Side-chain replacements in a nanobody directed at YtxJ

The target is the bacillithiol system redox-active protein YtxJ from a Saprospirales bacterium.

Target sequence: MNRDHLPANWIKIVNESDLEDAIRISQDQPVFIFKHSTRCGISAHALYELEKWNEEYSEKVRVFFLDLLSYRPISNSIASNFKVPHQSPQLIGLMNGEAVHSISHSSINHADLNVFYRKMLPLTESH

Starting nanobody, numbered sequentially along the chain: QVQLVESGGGLVQTGGSLRLSCAASGRTSDIANMGWFRQAPGKEREFVSSILRNFGIPFYANSVKGRFTISRDNAKNTVYLQMNSLKAEDTAVYYCAAKEYYPTRDGTIEYDYYWGQGTQVTVSS

In silico complex, binder last:
């Protein structure tokens, strides 16, 4: 699949301002940051699984997409500022500006995405 | 362990202003955000405002938006709450809070709150 055909509702992260937008949006709805490697088959499968899952959840979650190979400094900023060790591929859930959960590699699949989303919901009481 | 030291509370007239301060000390490297909660007599503790340590992005409860401003000084590990246009319903004990977070084995990110002792804010007419 061609990476130029991301879902229309996904937002690319290409600078720190885009990352800050993801943080601001996360106060109103759950945000996923998806770190993707264009040279990795596992990451291509994760992308497919997330796209498929997001068709059901497009109104409940906002997805931000990071091309790891093109924007390594931003990937590093995410890891250091959210205290989530880097993985490739990686999905990070944000709520109220904080990382609340992450999954990576083959754990980015439809069943585990359902669990991932549900784990985010109970944390709204703890801010 | 993180210790939080609050200051700046007091008695003020309706429409007045106060500035609260909270300095964090101890093991502060894993603090993700700091902020303020408040508790009026007979009510549950409620969120007021917080600010992300690294990004400086503030969050506010709807009841204080436009009147309160949170800010930070990362060099001093200190956050400030500027409270303007104070109302009687703002009367409460204000608690500084800091969130320290850490990942677990299953990828969930857990955190603990550290709390200050609280500072009384009383708004009189």

All structures and outcomes described here are computed predictions, and none has been measured in the laboratory.

Step 1 makes the replacement P103I in CDR3 of the starting nanobody, which is the first template, meaning the best design so far. This design has no reliable pose, so no contacts can be assigned to P103. Predicted binding is weaker. The variant cannot be placed reliably either, leaving no structural explanation, and the template is unchanged.

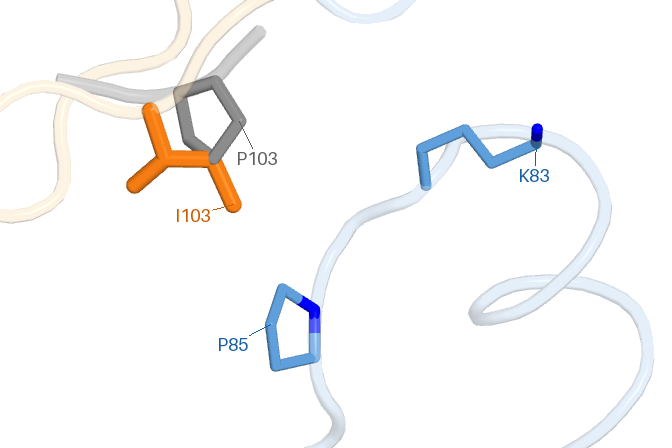
P103I near target K83 and P85, with the old side chain in gray, the new one in orange and target residues in blue. Here and below, any dashes link polar atoms that lie close in one sampled model; the discussion ignores those that don't recur across predictions.

Step 2 introduces T108D and I109E in CDR3, where the template's uncertain pose again leaves the old contacts unknown. The result is a predicted loss. The added negative charges bring no dependable binding mode, and the pair is dropped without a clear cause.

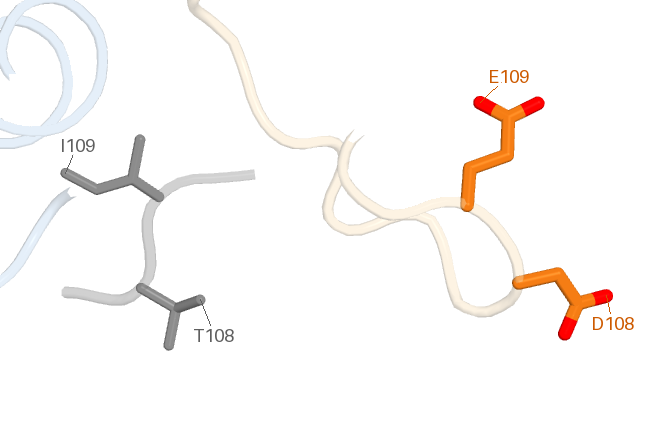
T108D and I109E, with the old binder laid onto the new pose and no target residue close enough to be drawn.

Step 3 combines N33R in CDR1 with P103I, neither old residue having an assignable partner. The variant is expected to be a stronger binder and becomes the template. A defined pose emerges: R33 packs against target E98, forms a salt bridge with it and hydrogen-bonds to the backbone of target N96, while I103 rests on target V84. Since P103I alone was unfavorable, the arginine appears to make the difference, probably by anchoring a long, positive side chain on the glutamate. Whether it would suffice without I103 is unknown.

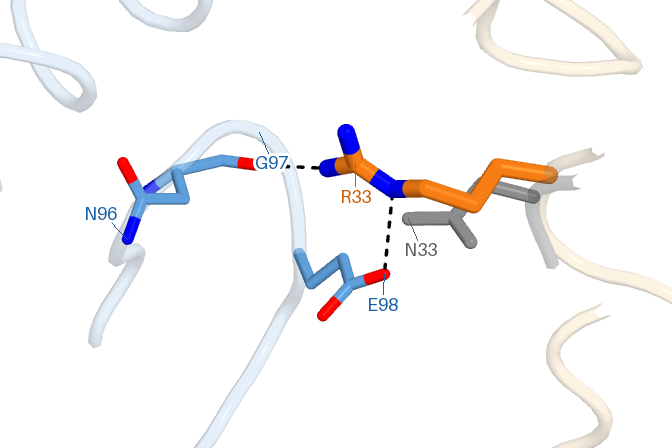
N33R with target N96, G97 and E98.

Step 4 pairs F55V in CDR2 with D106N in CDR3. F55 lies against target L19, I23, N81 and F82, and D106 forms a salt bridge with target K119. Predicted binding is much weaker, and the pose becomes uncertain. Valine may be too short to cover this largely hydrophobic patch, and asparagine lacks the charge for the salt bridge, but the two effects cannot be separated.

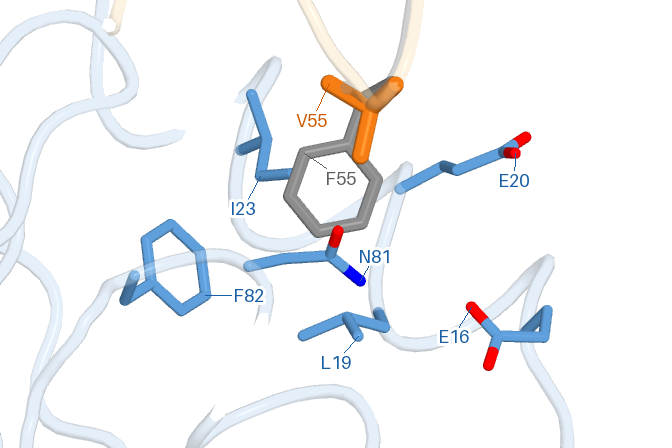
F55V, with the variant laid onto the earlier design's pose beside target E16, L19, E20, I23, N81 and F82.

Step 5 tests Y111I in CDR3. The tyrosine packs against target E98 and hydrogen-bonds to the backbone of target A99. A large predicted loss follows, with no trustworthy pose. Isoleucine has neither the flat ring nor the hydroxyl, which suggests that the template relies on one or both to sit against this target strand.

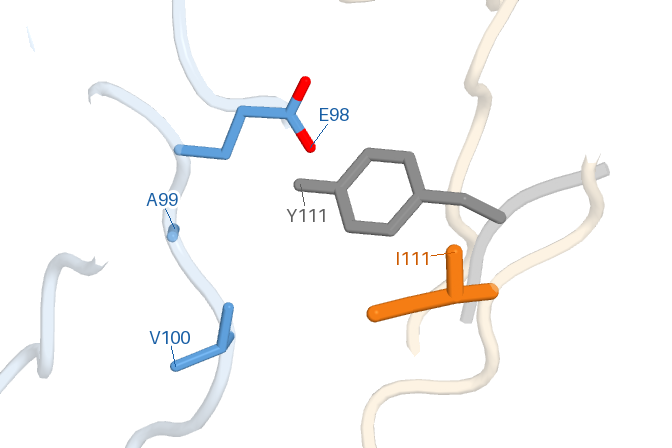
Y111I with target E98, A99 and V100.

Step 6 makes I109V and Y111Q. I109 touches target A99 and V100 and shares a backbone hydrogen bond with the latter, while Y111 engages target E98 and A99 as before. This variant is expected to be a much weaker binder, and it has no settled pose. Glutamine can form hydrogen bonds, so polarity alone may not substitute for tyrosine's shape and reach, although I109V could share the blame.

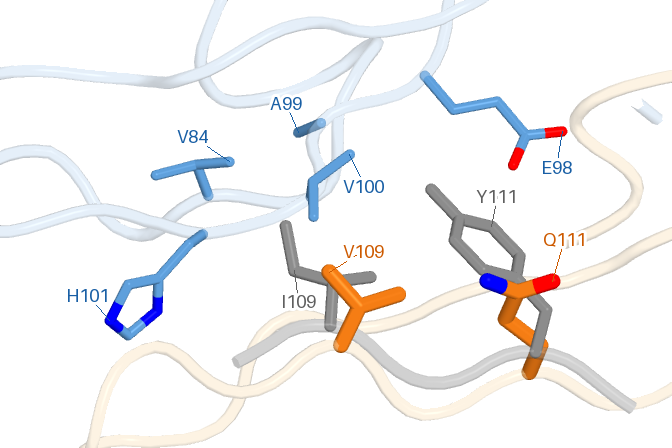
I109V and Y111Q with target V84, E98, A99, V100 and H101.

Step 7 couples F55W with G107N in CDR3. F55 covers the target patch around I23 and F82, and the backbone of G107 hydrogen-bonds to target H101 and to the backbone of target S102. Predicted binding is far weaker, and the nanobody can no longer be placed with confidence. Tryptophan may be too bulky for the patch, or a side chain at 107 may disturb the close backbone approach that glycine permits.

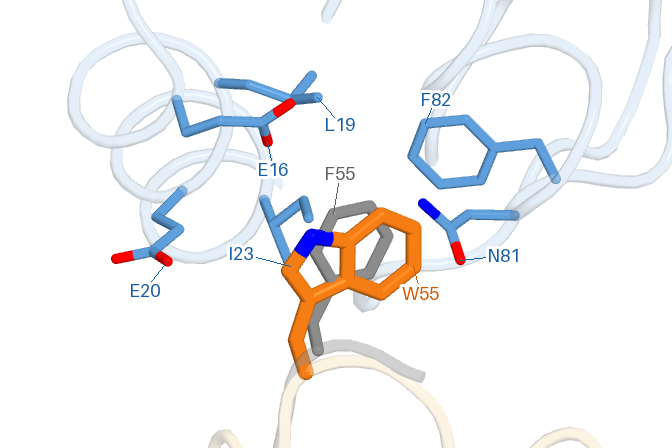
F55W with target E16, L19, E20, I23, N81 and F82.

Step 8 changes CDR2 with L52T and N54G. L52 rests on target G97, and N54 both touches and hydrogen-bonds to target N81. The pair gives a large predicted loss and an unresolved pose. Threonine offers less nonpolar reach and glycine removes the amide, so either could loosen the loop's hold.

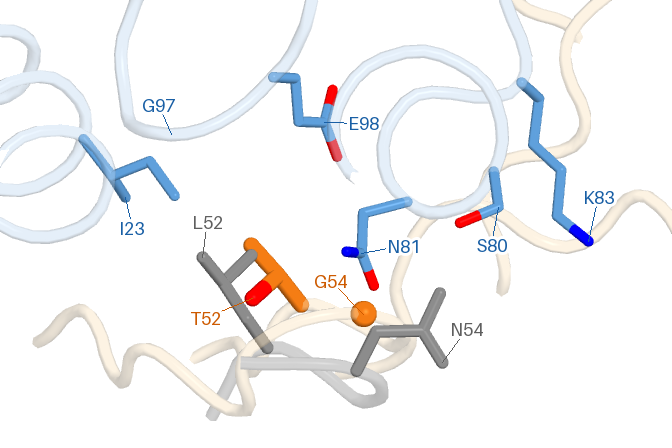
L52T and N54G with target I23, S80, N81, K83, G97 and E98.

Step 9 introduces A32N in CDR1 together with I109N. A32 has no consistent target contact, whereas I109 lies on target A99 and V100 and pairs with the V100 backbone. Predicted binding is stronger, and both replacements enter the template. N32 hydrogen-bonds to target E98, and N109 to the backbone of target A99. Small amides plausibly suit the carboxylate and exposed backbone of this strand, though neither replacement can be credited alone.

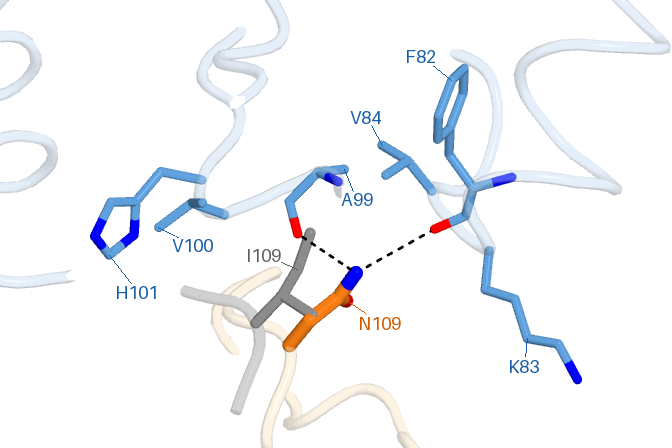
I109N with target F82, K83, V84, A99, V100 and H101.

Step 10 combines F55I with the reversion I103P. In the current template, F55 contacts target L19, I23, N81 and F82, and I103 packs against target K83. The outcome is a large predicted loss. I55 keeps only N81, P103 has no stable partner, and binder N54 loses its hydrogen bond to N81. Binder Y101 gains one to the target K83 backbone, apparently without compensating. Reduced nonpolar packing at either site, or both, is the likely cause.

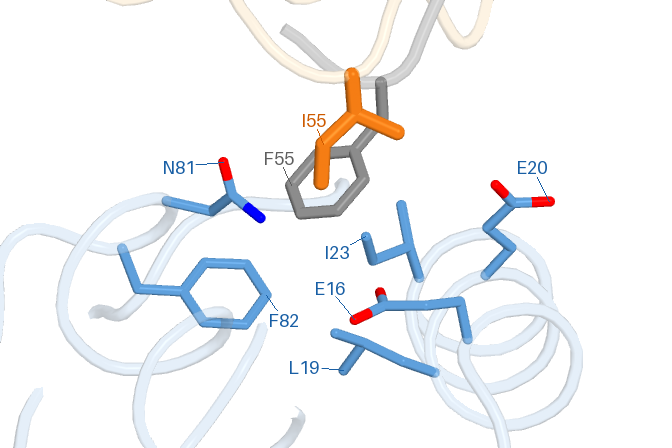
F55I with target E16, L19, E20, I23, N81 and F82.

Step 11 makes N54Y, replacing the asparagine that packs and hydrogen-bonds with target N81. The variant is expected to bind much more weakly, and no reliable pose remains. Taken with the glycine in step 8, this suggests that the site favors a compact polar side chain able to pair with the target's amide.

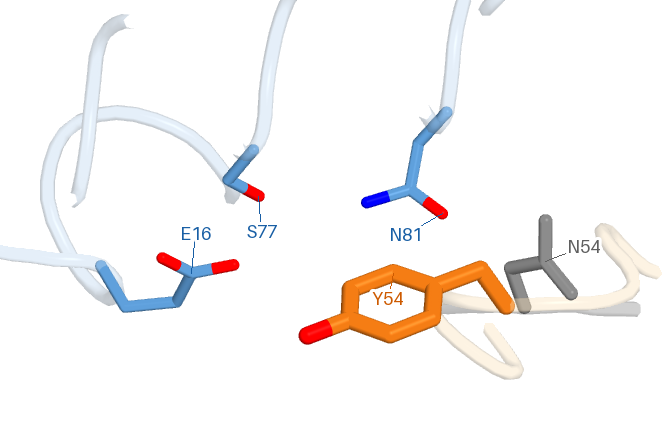
N54Y with target E16, S77 and N81.

Step 12 tests Y101S in CDR3, where the tyrosine lies against target F82 and K83. Predicted binding is much stronger, and this variant becomes the template. S101 touches target E98 and hydrogen-bonds to it. Elsewhere, the backbone of binder D30 gains a hydrogen bond to target K83, and F55 exchanges target L19 for E20. Removing the large ring probably lets the nanobody settle differently while a small hydroxyl reaches the glutamate.

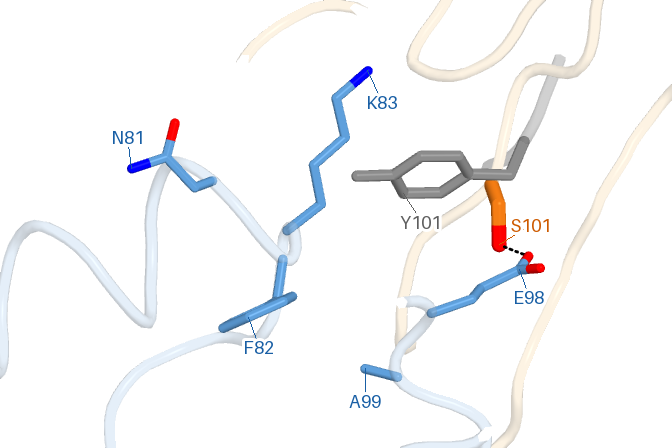
Y101S with target N81, F82, K83, E98 and A99.

Step 13 pairs P58Y in CDR2 with S101T. P58 only grazes target Q27, while S101 packs and hydrogen-bonds with target E98. There is a large predicted loss, and the pose is again uncertain. Threonine retains a hydroxyl, but its extra methyl group could crowd a site that already prefers serine to tyrosine. Alternatively, losing the proline may reshape CDR2.

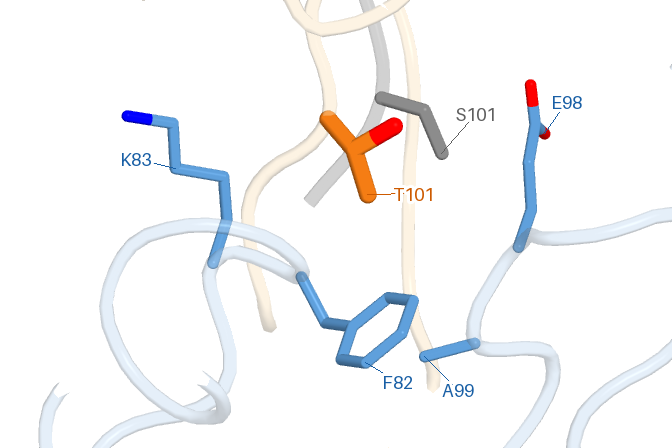
S101T with target F82, K83, E98 and A99.

Step 14 makes F59I in CDR2, where the phenylalanine spans target Q27 and N96. Predicted binding is far weaker. I59 reaches only Q27, and the hydrogen bonds from binder D30 to target K83 and from binder S101 to target E98 disappear. F55 shifts from target E20 back to L19, R33 packs on target E98, and the T108 backbone bonds to target H101. The broad ring probably helps hold the orientation reached in step 12.

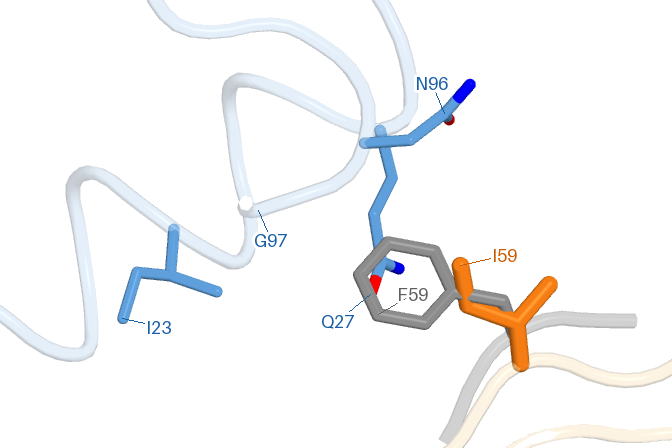
F59I with target I23, Q27, N96 and G97.

Step 15 introduces I57Y in CDR2. The isoleucine sits against E20, I23 and R24 on a target helix. A much weaker binder is expected. Y57 keeps I23 and R24, but both it and F55 lose E20. Binder D30 also loses its bond to target K83, and S101 its packing on target E98. The longer ring seems to fit the helix surface less closely than a compact branched chain.

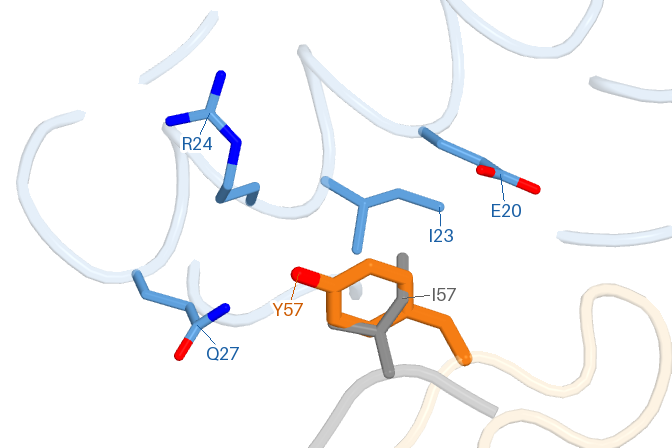
I57Y with target E20, I23, R24 and Q27.

Step 16 combines Y102V and T104F in CDR3. Y102 packs against target K83, and T104 brushes target P85. The predicted loss is large, and the template stands. Neither new residue holds a steady contact. As in step 14, D30 and S101 lose their hydrogen bonds, F55 moves from target E20 to L19, and R33 packs on target E98; N109 also gains target A99. Valine may be too short to lie along the lysine, though T104F could contribute.

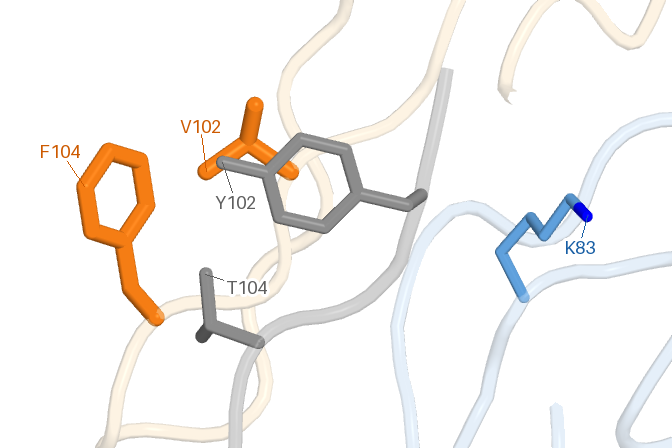
Y102V and T104F with target K83.

The best design overall is that of step 12, carrying A32N, N33R, Y101S, P103I and I109N. Its predicted binding is much stronger than that of the starting nanobody, and its interface is modelled with moderate confidence.

Final sequence: QVQLVESGGGLVQTGGSLRLSCAASGRTSDINRMGWFRQAPGKEREFVSSILRNFGIPFYANSVKGRFTISRDNAKNTVYLQMNSLKAEDTAVYYCAAKESYITRDGTNEYDYYWGQGTQVTVSS

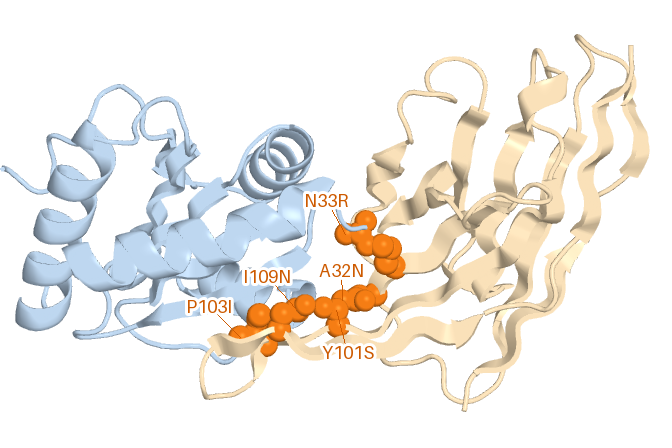
The final complex, with the target in pale blue, the binder in pale orange and the side chains that differ from the start as orange spheres.

The predictions favor a binder that surrounds target E98 with positive and small polar groups: salt bridges from R33 and K99 and a hydrogen bond from S101. Along the target's K83 loop and A99 to S102 strand, they favor an aromatic Y102 on the lysine, a nonpolar I103 alongside R33, and backbone hydrogen bonds from D30, I103 and G107. Binder N109 touches target V100, while F47 and Y113 meet target H127. On the target helices, the preferred CDR2 has a compact amide at 54 for N81, phenylalanine at 55 over I23 and F82, isoleucine at 57 against E20 and R24, and phenylalanine at 59 between Q27 and loop residue N96, with L52 packed on target I23 and G97.

The predictions argue against tyrosine at binder positions 54, 57 and 101, and against isoleucine in place of F59 or Y111, although Y111 is not among the final design's contacts. Replacing F55, G107 or Y102 also appears unfavorable, with less certainty, because each was changed only together with another residue.